Target, prefoldin subunit 1 from Glycine soja (the sequence may be one domain of it): MASISPSSSNTSPSAADLTKQLRLHEVAIAELNNQPSSRAVYQRDGNIFFRTTIQTATATEQKQLESAQAKLKSLN
Starting binder, a nanobody of 124 residues: QVKLEESGGGSVQTGGSLRLTCAASGRTSSLKLMGWFRQAPGKEREFVSGIDLSDGITGYADSVKGRFTISRDNAKNTVDLQMNSLKPEDTAIYYCAATRGYYMLEGGEGIDYWGQGTQVTVSS

Folding the sequences together gives this model.
């Protein structure tokens, strides 16, 4: 799976940009799901960069995936 | 590709200080986070500190909080780890890490780019 940055910077993301973002989040979720549930994750959320859990990090990635899917669907 | 190169490691006595520097080169514009991991003999690799390259927000493992400070250079090509009040428990190989993602797993799984490592030894 391609390791492409989700922050392709344009004023509005294209369908290609959104597809790349969606795949990045899918890969991240798969990687997180392959970890022991006790594995700590350090993640940026809001104004802090903090220790969190696999479950919380996965939920964040899932929300980002769903946001990208909605944006892509709205372009059709 | 991105290349990460560490410098500044060495030996110090308990209570001493060292400053590590990681220089990033290549296609660095895709990087989101940089940070430091360490691995002591016989132990698993562990997260030490991270920094968001876009706005400089930092994070630390509990074991180093208050003693270590991560920072980025204004030239935007280096990340430093200032290590103060060093303890023998800090003895390890320190690795610079960089990722295009938004998280770092404690063991370093899924990190996109690693440096070669630099030894830090703290004697009693």
């Amino acid at each position: 799976m391609a390791s492409i940055s989700p922050s392709s910077s344009n004023t509005s993301p294209s369908a290609a940009d959104l597809t790349k973002q969606l795949r990045l989040h899918e890969v991240a979720i798969a990687e997180l799901n392959n970890q022991p549930s006790s594995r700590a994750v350090y993640q940026r959320d809001g104004n802090i960069f903090f220790r969190t859990t696999i479950q919380t990090a996965t939920a964040t990635e899932q929300k980002q995936l769903e946001s990208a899917q909605a944006k892509l669907k709205s372009l059709n | 590709q991105v290349k990460l190169e560490e410098s500044g490691g060495g030996s110090v006595q308990t209570g001493g200080s060292l400053r590590l520097t990681c220089a990033a080169s290549g296609r660095t514009s895709s990087l989101k986070l940089m940070g430091w991991f360490r691995q002591a003999p016989g132990k698993e690799r562990e997260f030490v500190s991270g920094i968001d390259l876009s706005d400089g927000i930092t994070g630390y493992a509990d074991s180093v909080k208050g003693r270590f400070t991560i920072s980025r250079d204004n030239a935007k090509n280096t990340v430093d780890l200032q290590m103060n009040s060093l303890k023998p428990e800090d003895t390890a190989i320190y690795y610079c890490a960089a990722t295009r993602g938004y998280y770092m797993l404690e063991g370093g799984e899924g990190i996109d780019y690693w440096g070669q490592g630099t030894q830090v030894t703290v004697s009693s």

Prefoldin is a chaperone that hands unfolded proteins to a chaperonin. The target surface considered here combines helix, strand and loop: Leu24 to Leu32 and Glu61 lie in helices, Arg39 to Arg44 and Ile48 to Arg51 in strands, and Gln35, Gly46 and Asn47 in loops. It therefore offers greasy patches beside both positive and negative charges. Structures and outcomes alike are computed: each verdict condenses how a prediction model sees the interface, and none is a laboratory finding. Residues are numbered sequentially along each chain, not by an antibody scheme. Each variant is built on the best design so far, called the template, which at first is the starting binder. The model does not place that binder confidently on the target, so its contacts cannot be read.

The first variant combines p.Ile57Tyr in CDR2 with p.Arg100Glu and p.Tyr102Val in CDR3. My guess is that this trio weakens binding, as the prediction has it, and the template stays unchanged. Neither the old side chains nor the new ones have a dependable position against the target, so the contacts do not explain the loss. The substitutions add an aromatic ring, reverse a charge and remove a ring, and their effects cannot be separated.

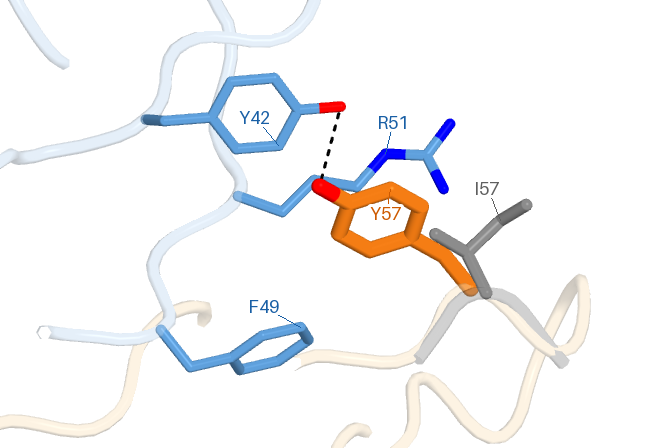
Close-up of p.Ile57Tyr, with the old side chain in gray, the new one in orange and the target's Tyr42, Phe49 and Arg51 in blue; the old binder is laid onto the new pose. In every panel, a dashed line is a polar contact in that particular model; the text goes by what most predictions agree on, which may be fewer bonds.

The next variant carries p.Leu105Ala and p.Asp112Glu, both in CDR3. Following these substitutions, the binder is predicted to bind the target less tightly, and neither is kept. Again no reliable contacts exist before or after. Alanine offers much less greasy surface than leucine, which may contribute, whereas Asp112Glu keeps the negative charge and only lengthens the side chain.

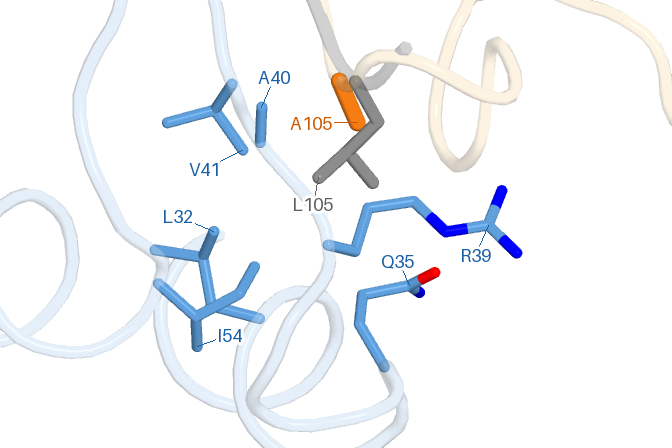
Close-up of p.Leu105Ala, with the target's Leu32, Gln35, Arg39, Ala40, Val41 and Ile54.

Three CDR3 substitutions follow together: p.Tyr103Glu, p.Met104Phe and p.Glu106Met. With them, predicted binding comes out weaker than for the template, which is retained. The pose remains uncertain, so no contact can be said to be lost. One possible reason is that Tyr103Glu replaces an aromatic ring with a charge, but the other two changes could matter as much.

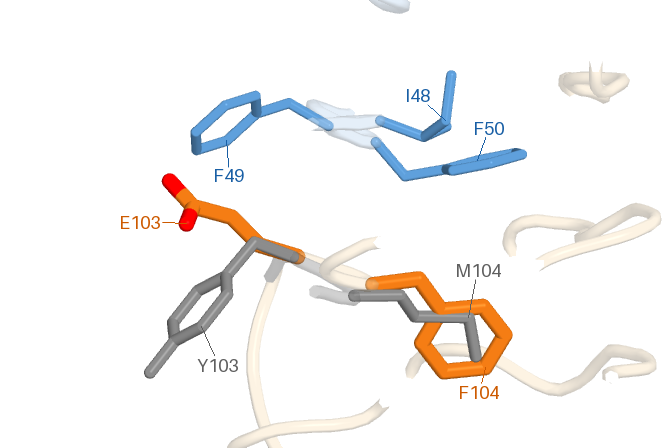
Close-up of p.Tyr103Glu and p.Met104Phe, with the target's Ile48, Phe49 and Phe50; the old binder is laid onto the new pose.

A single substitution, p.Gly107Ala, tests a glycine in CDR3. Its predicted outcome for engagement of the target is a loss, and Gly107 remains. Because it is made alone, the loss belongs to this position. No trustworthy contact accounts for it, though the added methyl group may restrict a flexible stretch of the loop.

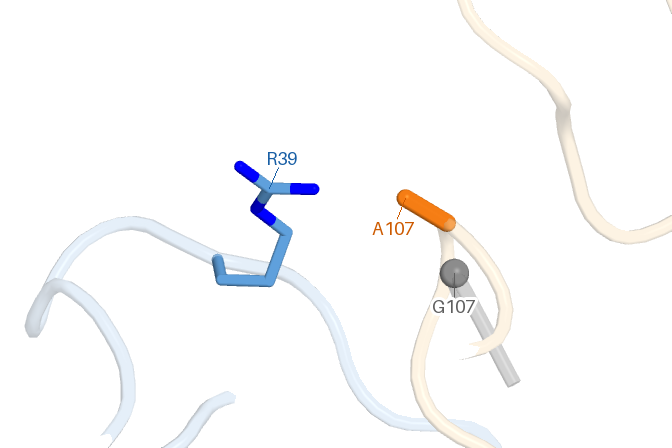
Close-up of p.Gly107Ala, with the target's Arg39.

The variant with p.Ile51Glu in CDR2 and p.Glu106Pro in CDR3 is logged next. Predicted affinity for the target: worsened, so the template stands. With no confident placement on either side of the comparison, the cause stays open. Glu51 puts a charge where a greasy side chain was, and Pro106 removes a charge and stiffens the backbone; either may be unwelcome.

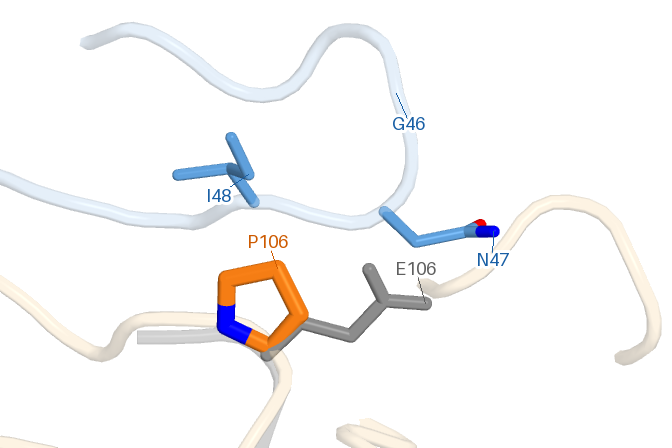
Close-up of p.Glu106Pro, with the target's Gly46, Asn47 and Ile48; the old binder is laid onto the new pose.

Two conservative CDR3 substitutions, p.Tyr103Phe and p.Glu109Asp, come next. My guess, following the prediction, is that the pair strengthens binding, and both enter the template. Contacts can now be read: Phe103 sits against the target's Ala28, Leu32, Val41, Gln43 and Glu61, while Asp109 only grazes Glu31 and Gln35. Losing the tyrosine hydroxyl may suit the greasy part of this surface, although the pair was never separated.

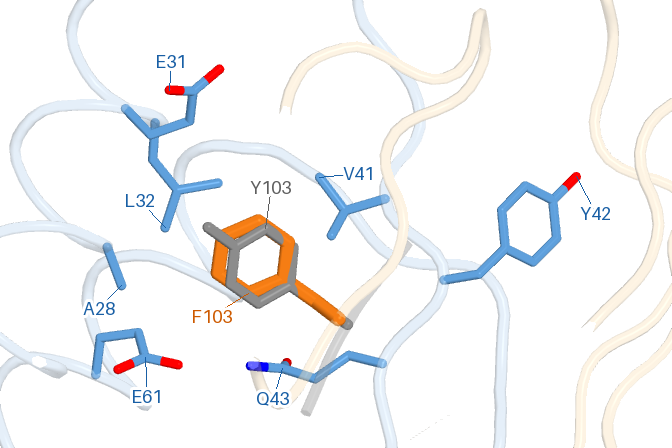
Close-up of p.Tyr103Phe, with the target's Ala28, Glu31, Leu32, Val41, Tyr42, Gln43 and Glu61.

The following variant joins p.Asp55Asn in CDR2 to p.Leu105Ala in CDR3. It is predicted to bind the target far less tightly, and the template is left as it was. There, Asp55 forms a salt bridge with the target's Arg44, and Leu105 packs against Glu31, Gln35 and Val41. In the variant neither replacement is confidently placed. Asparagine has no charge to pair with arginine and alanine has little surface to pack, so both changes plausibly contribute.

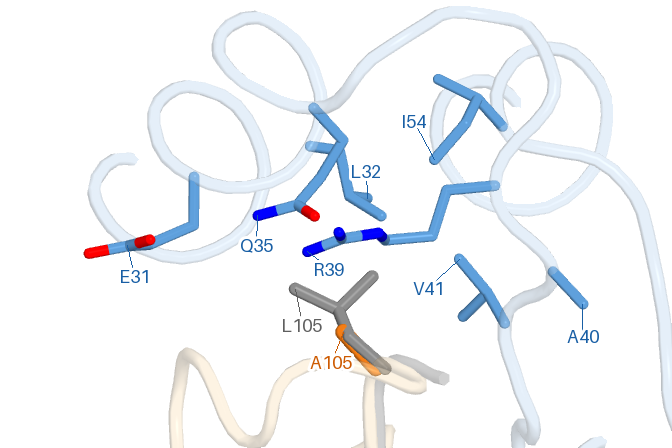
Close-up of p.Leu105Ala, with the target's Glu31, Leu32, Gln35, Arg39, Ala40, Val41 and Ile54.

In CDR2, p.Thr58Ala is tried alone. With it, predicted binding comes out stronger than for the template, so Ala58 is carried forward. The contacts do not explain this: residue 58 makes only a marginal contact with the target's Phe49 before and after, and a salt bridge between the binder's framework residue Glu44 and the target's Arg39 disappears.

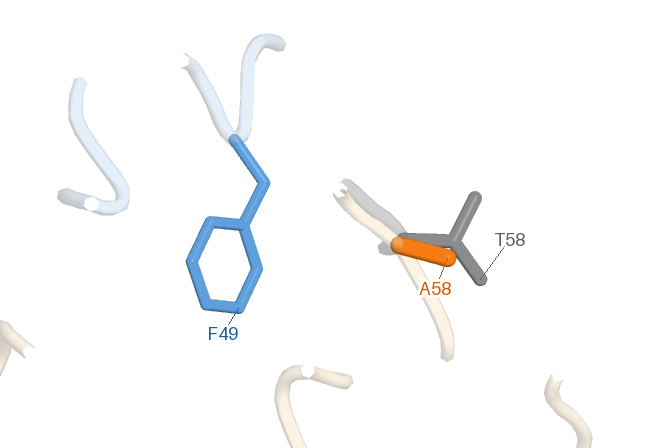
Close-up of p.Thr58Ala, with the target's Phe49.

Another single substitution, p.Gly101Leu, changes CDR3. The predicted outcome for engagement of the target is a large improvement, and Leu101 joins the template. Gly101 has no steady contact with the target, whereas Leu101 packs against Ala28. Nearby, the binder's Arg100 now packs on Leu24 and its Tyr102 on Arg44. A greasy side chain facing a greasy stretch of helix is a likely reason for the gain.

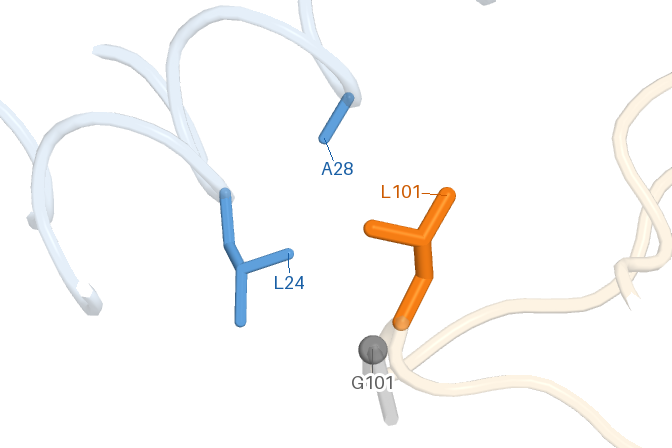
Close-up of p.Gly101Leu, with the target's Leu24 and Ala28.

Three CDR3 substitutions are then logged together: p.Tyr102Ser, p.Leu105Val and p.Gly107Asn. Predicted affinity for the target: improved, and all three are kept. Ser102 gives up the packing of Tyr102 on Arg44 but preserves the backbone-to-backbone hydrogen bond there. Val105 packs on Gln35 and Arg39, where Leu105 touched Glu31, Gln35 and Val41. Asn107 hydrogen-bonds to Arg39 and packs on it, while Gly107 had no steady contact. Elsewhere, Glu106 exchanges a hydrogen bond to Tyr42 for one to the backbone of Ala40, and Asp109 no longer sits near the like-charged Glu31. The polar contact from Asn107 may help, but the gain cannot be assigned to one substitution.

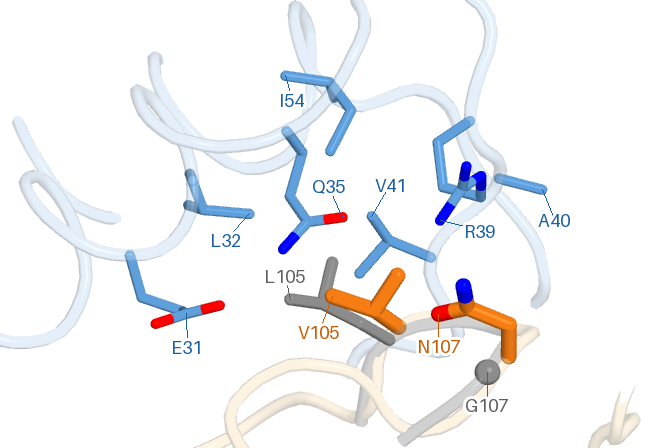
Close-up of p.Leu105Val and p.Gly107Asn, with the target's Glu31, Leu32, Gln35, Arg39, Ala40, Val41 and Ile54.

The next variant combines p.Lys32Ala in CDR1 with p.Arg100Lys and p.Val105Ile in CDR3. My guess is that the trio leaves binding about unchanged, as predicted, and none of it is adopted. Residue 32 lacks a steady contact either way. Lys100 touches Leu24 more lightly than Arg100 does, and Ile105 keeps the packing on Gln35 and Arg39. Phe103 shifts from Glu31 to Glu61, while Ser102 and Asp109 gain hydrogen bonds to Glu61 and Gln35. These small exchanges may offset one another.

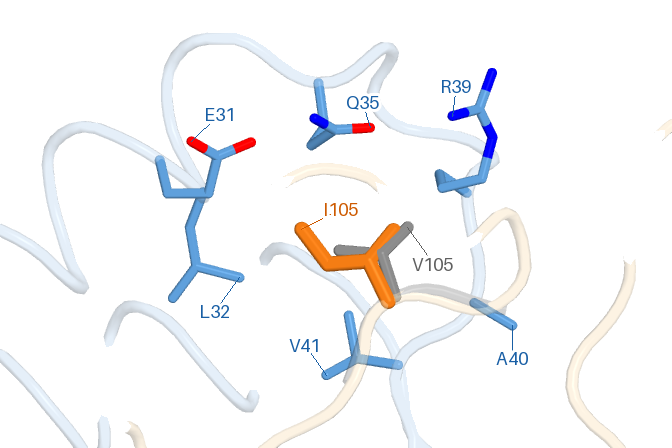
Close-up of p.Val105Ile, with the target's Glu31, Leu32, Gln35, Arg39, Ala40 and Val41.

Position 100 is then tested alone with p.Arg100Tyr. Following this substitution, the binder is predicted to bind the target about as tightly as the template, which keeps Arg100. The arginine packs on Leu24; the tyrosine makes only slight contact with it, while Phe103 adds packing on Glu61. This edge of the interface seems to depend little on a positive charge.

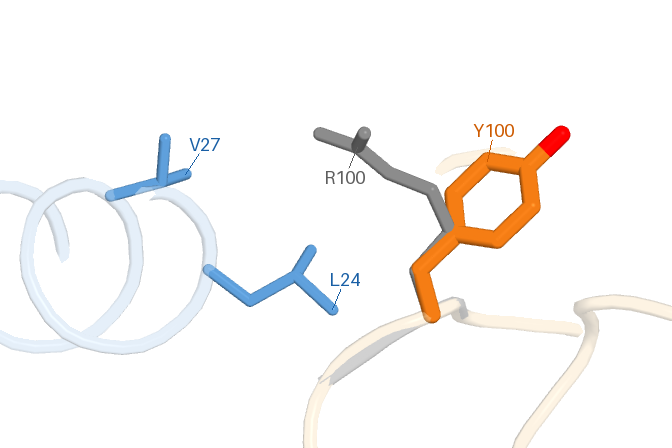
Close-up of p.Arg100Tyr, with the target's Leu24 and Val27.

Two further CDR3 substitutions, p.Val105Leu and p.Gly110Ser, are paired. With them, predicted binding comes out about equal to the template's, so neither is carried forward. Leu105 keeps its contact with Gln35 and trades Arg39 for Val41. Gly110 has only a faint contact with Glu31, and Ser110 has none that is steady; Phe103 also leaves Glu31. Leucine and valine are both greasy, which may be why the exchange costs little.

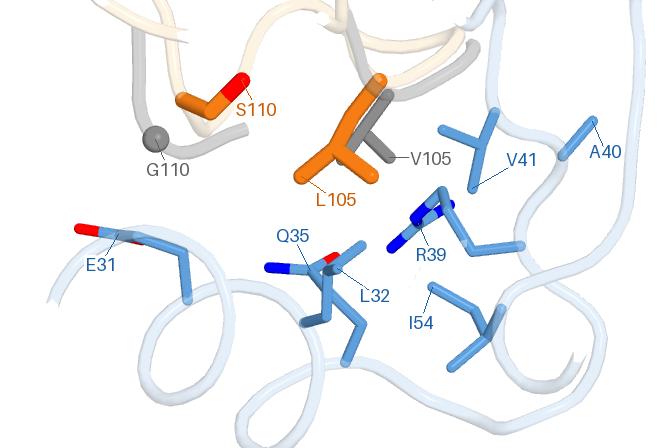
Close-up of p.Val105Leu and p.Gly110Ser, with the target's Glu31, Leu32, Gln35, Arg39, Ala40, Val41 and Ile54.

The variant with p.Leu101Arg and p.Val105Ser makes two greasy CDR3 positions polar. Its predicted outcome for engagement of the target is a large loss, and the template is retained. Leu101 packs on Val27 and Ala28; Arg101 keeps only Ala28 but gains a salt bridge with Glu31. Ser105 replaces packing on Gln35 and Arg39 with a hydrogen bond to Gln35, and the binder's Leu33 leaves Arg44. The new polar contacts apparently do not repay the lost greasy ones, though the two substitutions remain entangled.

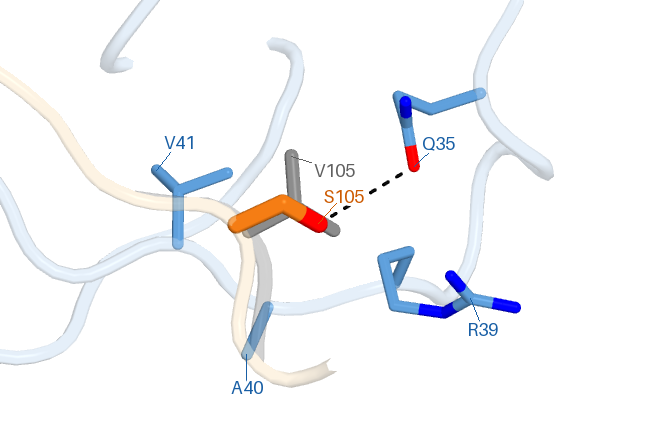
Close-up of p.Val105Ser, with the target's Gln35, Arg39, Ala40 and Val41.

A charge reversal in CDR3, p.Glu106Lys, is logged alone. Predicted affinity for the target: maintained, with Glu106 staying in the template. Glu106 forms a salt bridge with Arg51, its side chain hydrogen-bonds to the backbone of Ala40, and it packs on Arg39, Ala40 and Tyr42. Lys106 loses the first two and the packing on Arg39, and its charge lies near the like-charged Arg51. It does keep the backbone-to-backbone hydrogen bond with Ala40 and the packing on Ala40 and Tyr42, which may cushion the change.

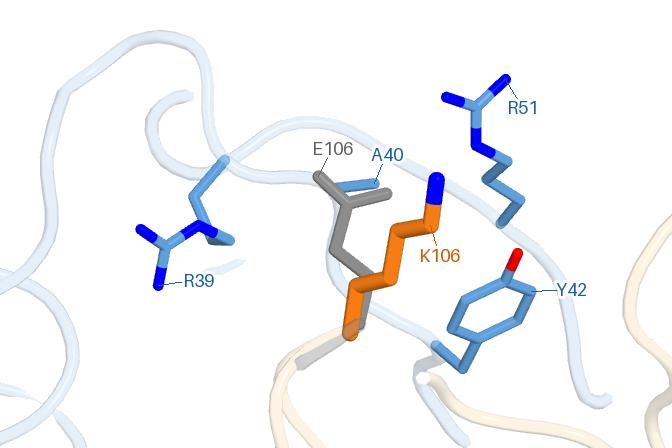
Close-up of p.Glu106Lys, with the target's Arg39, Ala40, Tyr42 and Arg51.

Finally, p.Ser102Asp adds a negative charge to CDR3. My guess is that it leaves binding about unchanged, in line with the prediction, and Ser102 stays. The backbone-to-backbone hydrogen bond with Arg44 survives, but Asp102 lies near the like-charged Glu61. Phe103 loses Val41 and Glu106 loses Tyr42, while Val105 gains Val41. The surviving backbone bond may explain the tolerance.

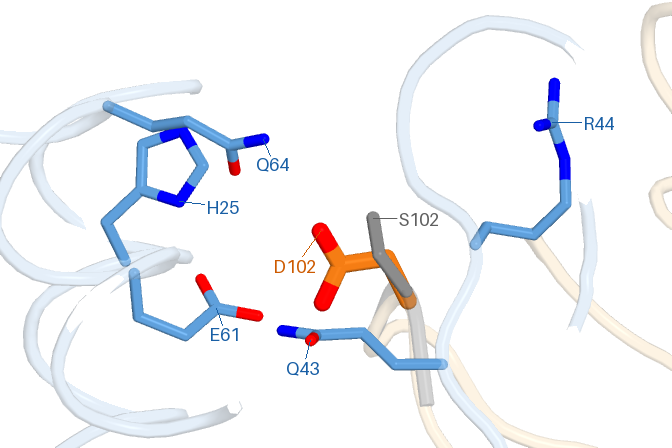
Close-up of p.Ser102Asp, with the target's His25, Gln43, Arg44, Glu61 and Gln64.

The best design is thus the template formed by p.Tyr102Ser, p.Leu105Val and p.Gly107Asn on top of p.Tyr103Phe, p.Glu109Asp, p.Thr58Ala and p.Gly101Leu. It is predicted to bind far better than the starting binder, and its modelled interface is confident.

Final binder: QVKLEESGGGSVQTGGSLRLTCAASGRTSSLKLMGWFRQAPGKEREFVSGIDLSDGIAGYADSVKGRFTISRDNAKNTVDLQMNSLKPEDTAIYYCAATRLSFMVENGDGIDYWGQGTQVTVSS

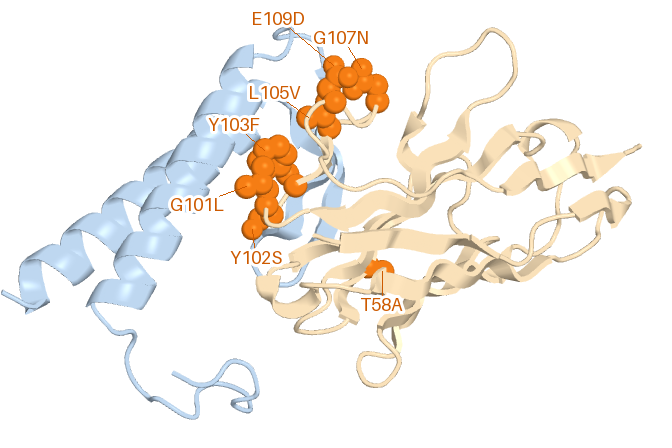
The whole final complex, with the target in pale blue, the binder in pale orange and the side chains that differ from the starting binder as orange spheres.

For this target, the predictions favor a CDR3 that lays greasy side chains against the helix and neighboring strand, with charged and polar groups around them. Position 101 has the clearest case: leucine alone brings a large predicted gain, and arginine there, combined with Ser105, accompanies a large loss. Position 103 suits phenylalanine, which packs between helix and strand, though its benefit was never separated from that of Asp109. Position 105 accepts valine, isoleucine or leucine at similar predicted strength; alanine and serine appear only in weaker variants, always with a second change.

Around this core, the target's arginines favor acidic or polar partners. In the final model, Asp52 and Asp55 form salt bridges with Arg44, Asp109 forms one with Arg39, and Asn107 hydrogen-bonds to Arg39. Keeping the charge at position 55 looks prudent, since its loss accompanies a sharp predicted decline, albeit alongside Leu105Ala. At position 107, alanine alone is unfavorable in the starting binder, whereas asparagine belongs to a favorable trio. Glu106 makes many contacts, yet lysine is predicted to serve about as well, so its salt bridge should not be considered essential. Positions 100 and 102 are tolerant in the later template: arginine or tyrosine fits the first, serine or aspartate the second.

What the predictions advise against is shrinking position 105 to alanine, or exchanging the greasy contacts at 101 and 105 for polar ones, even when a new salt bridge appears in return.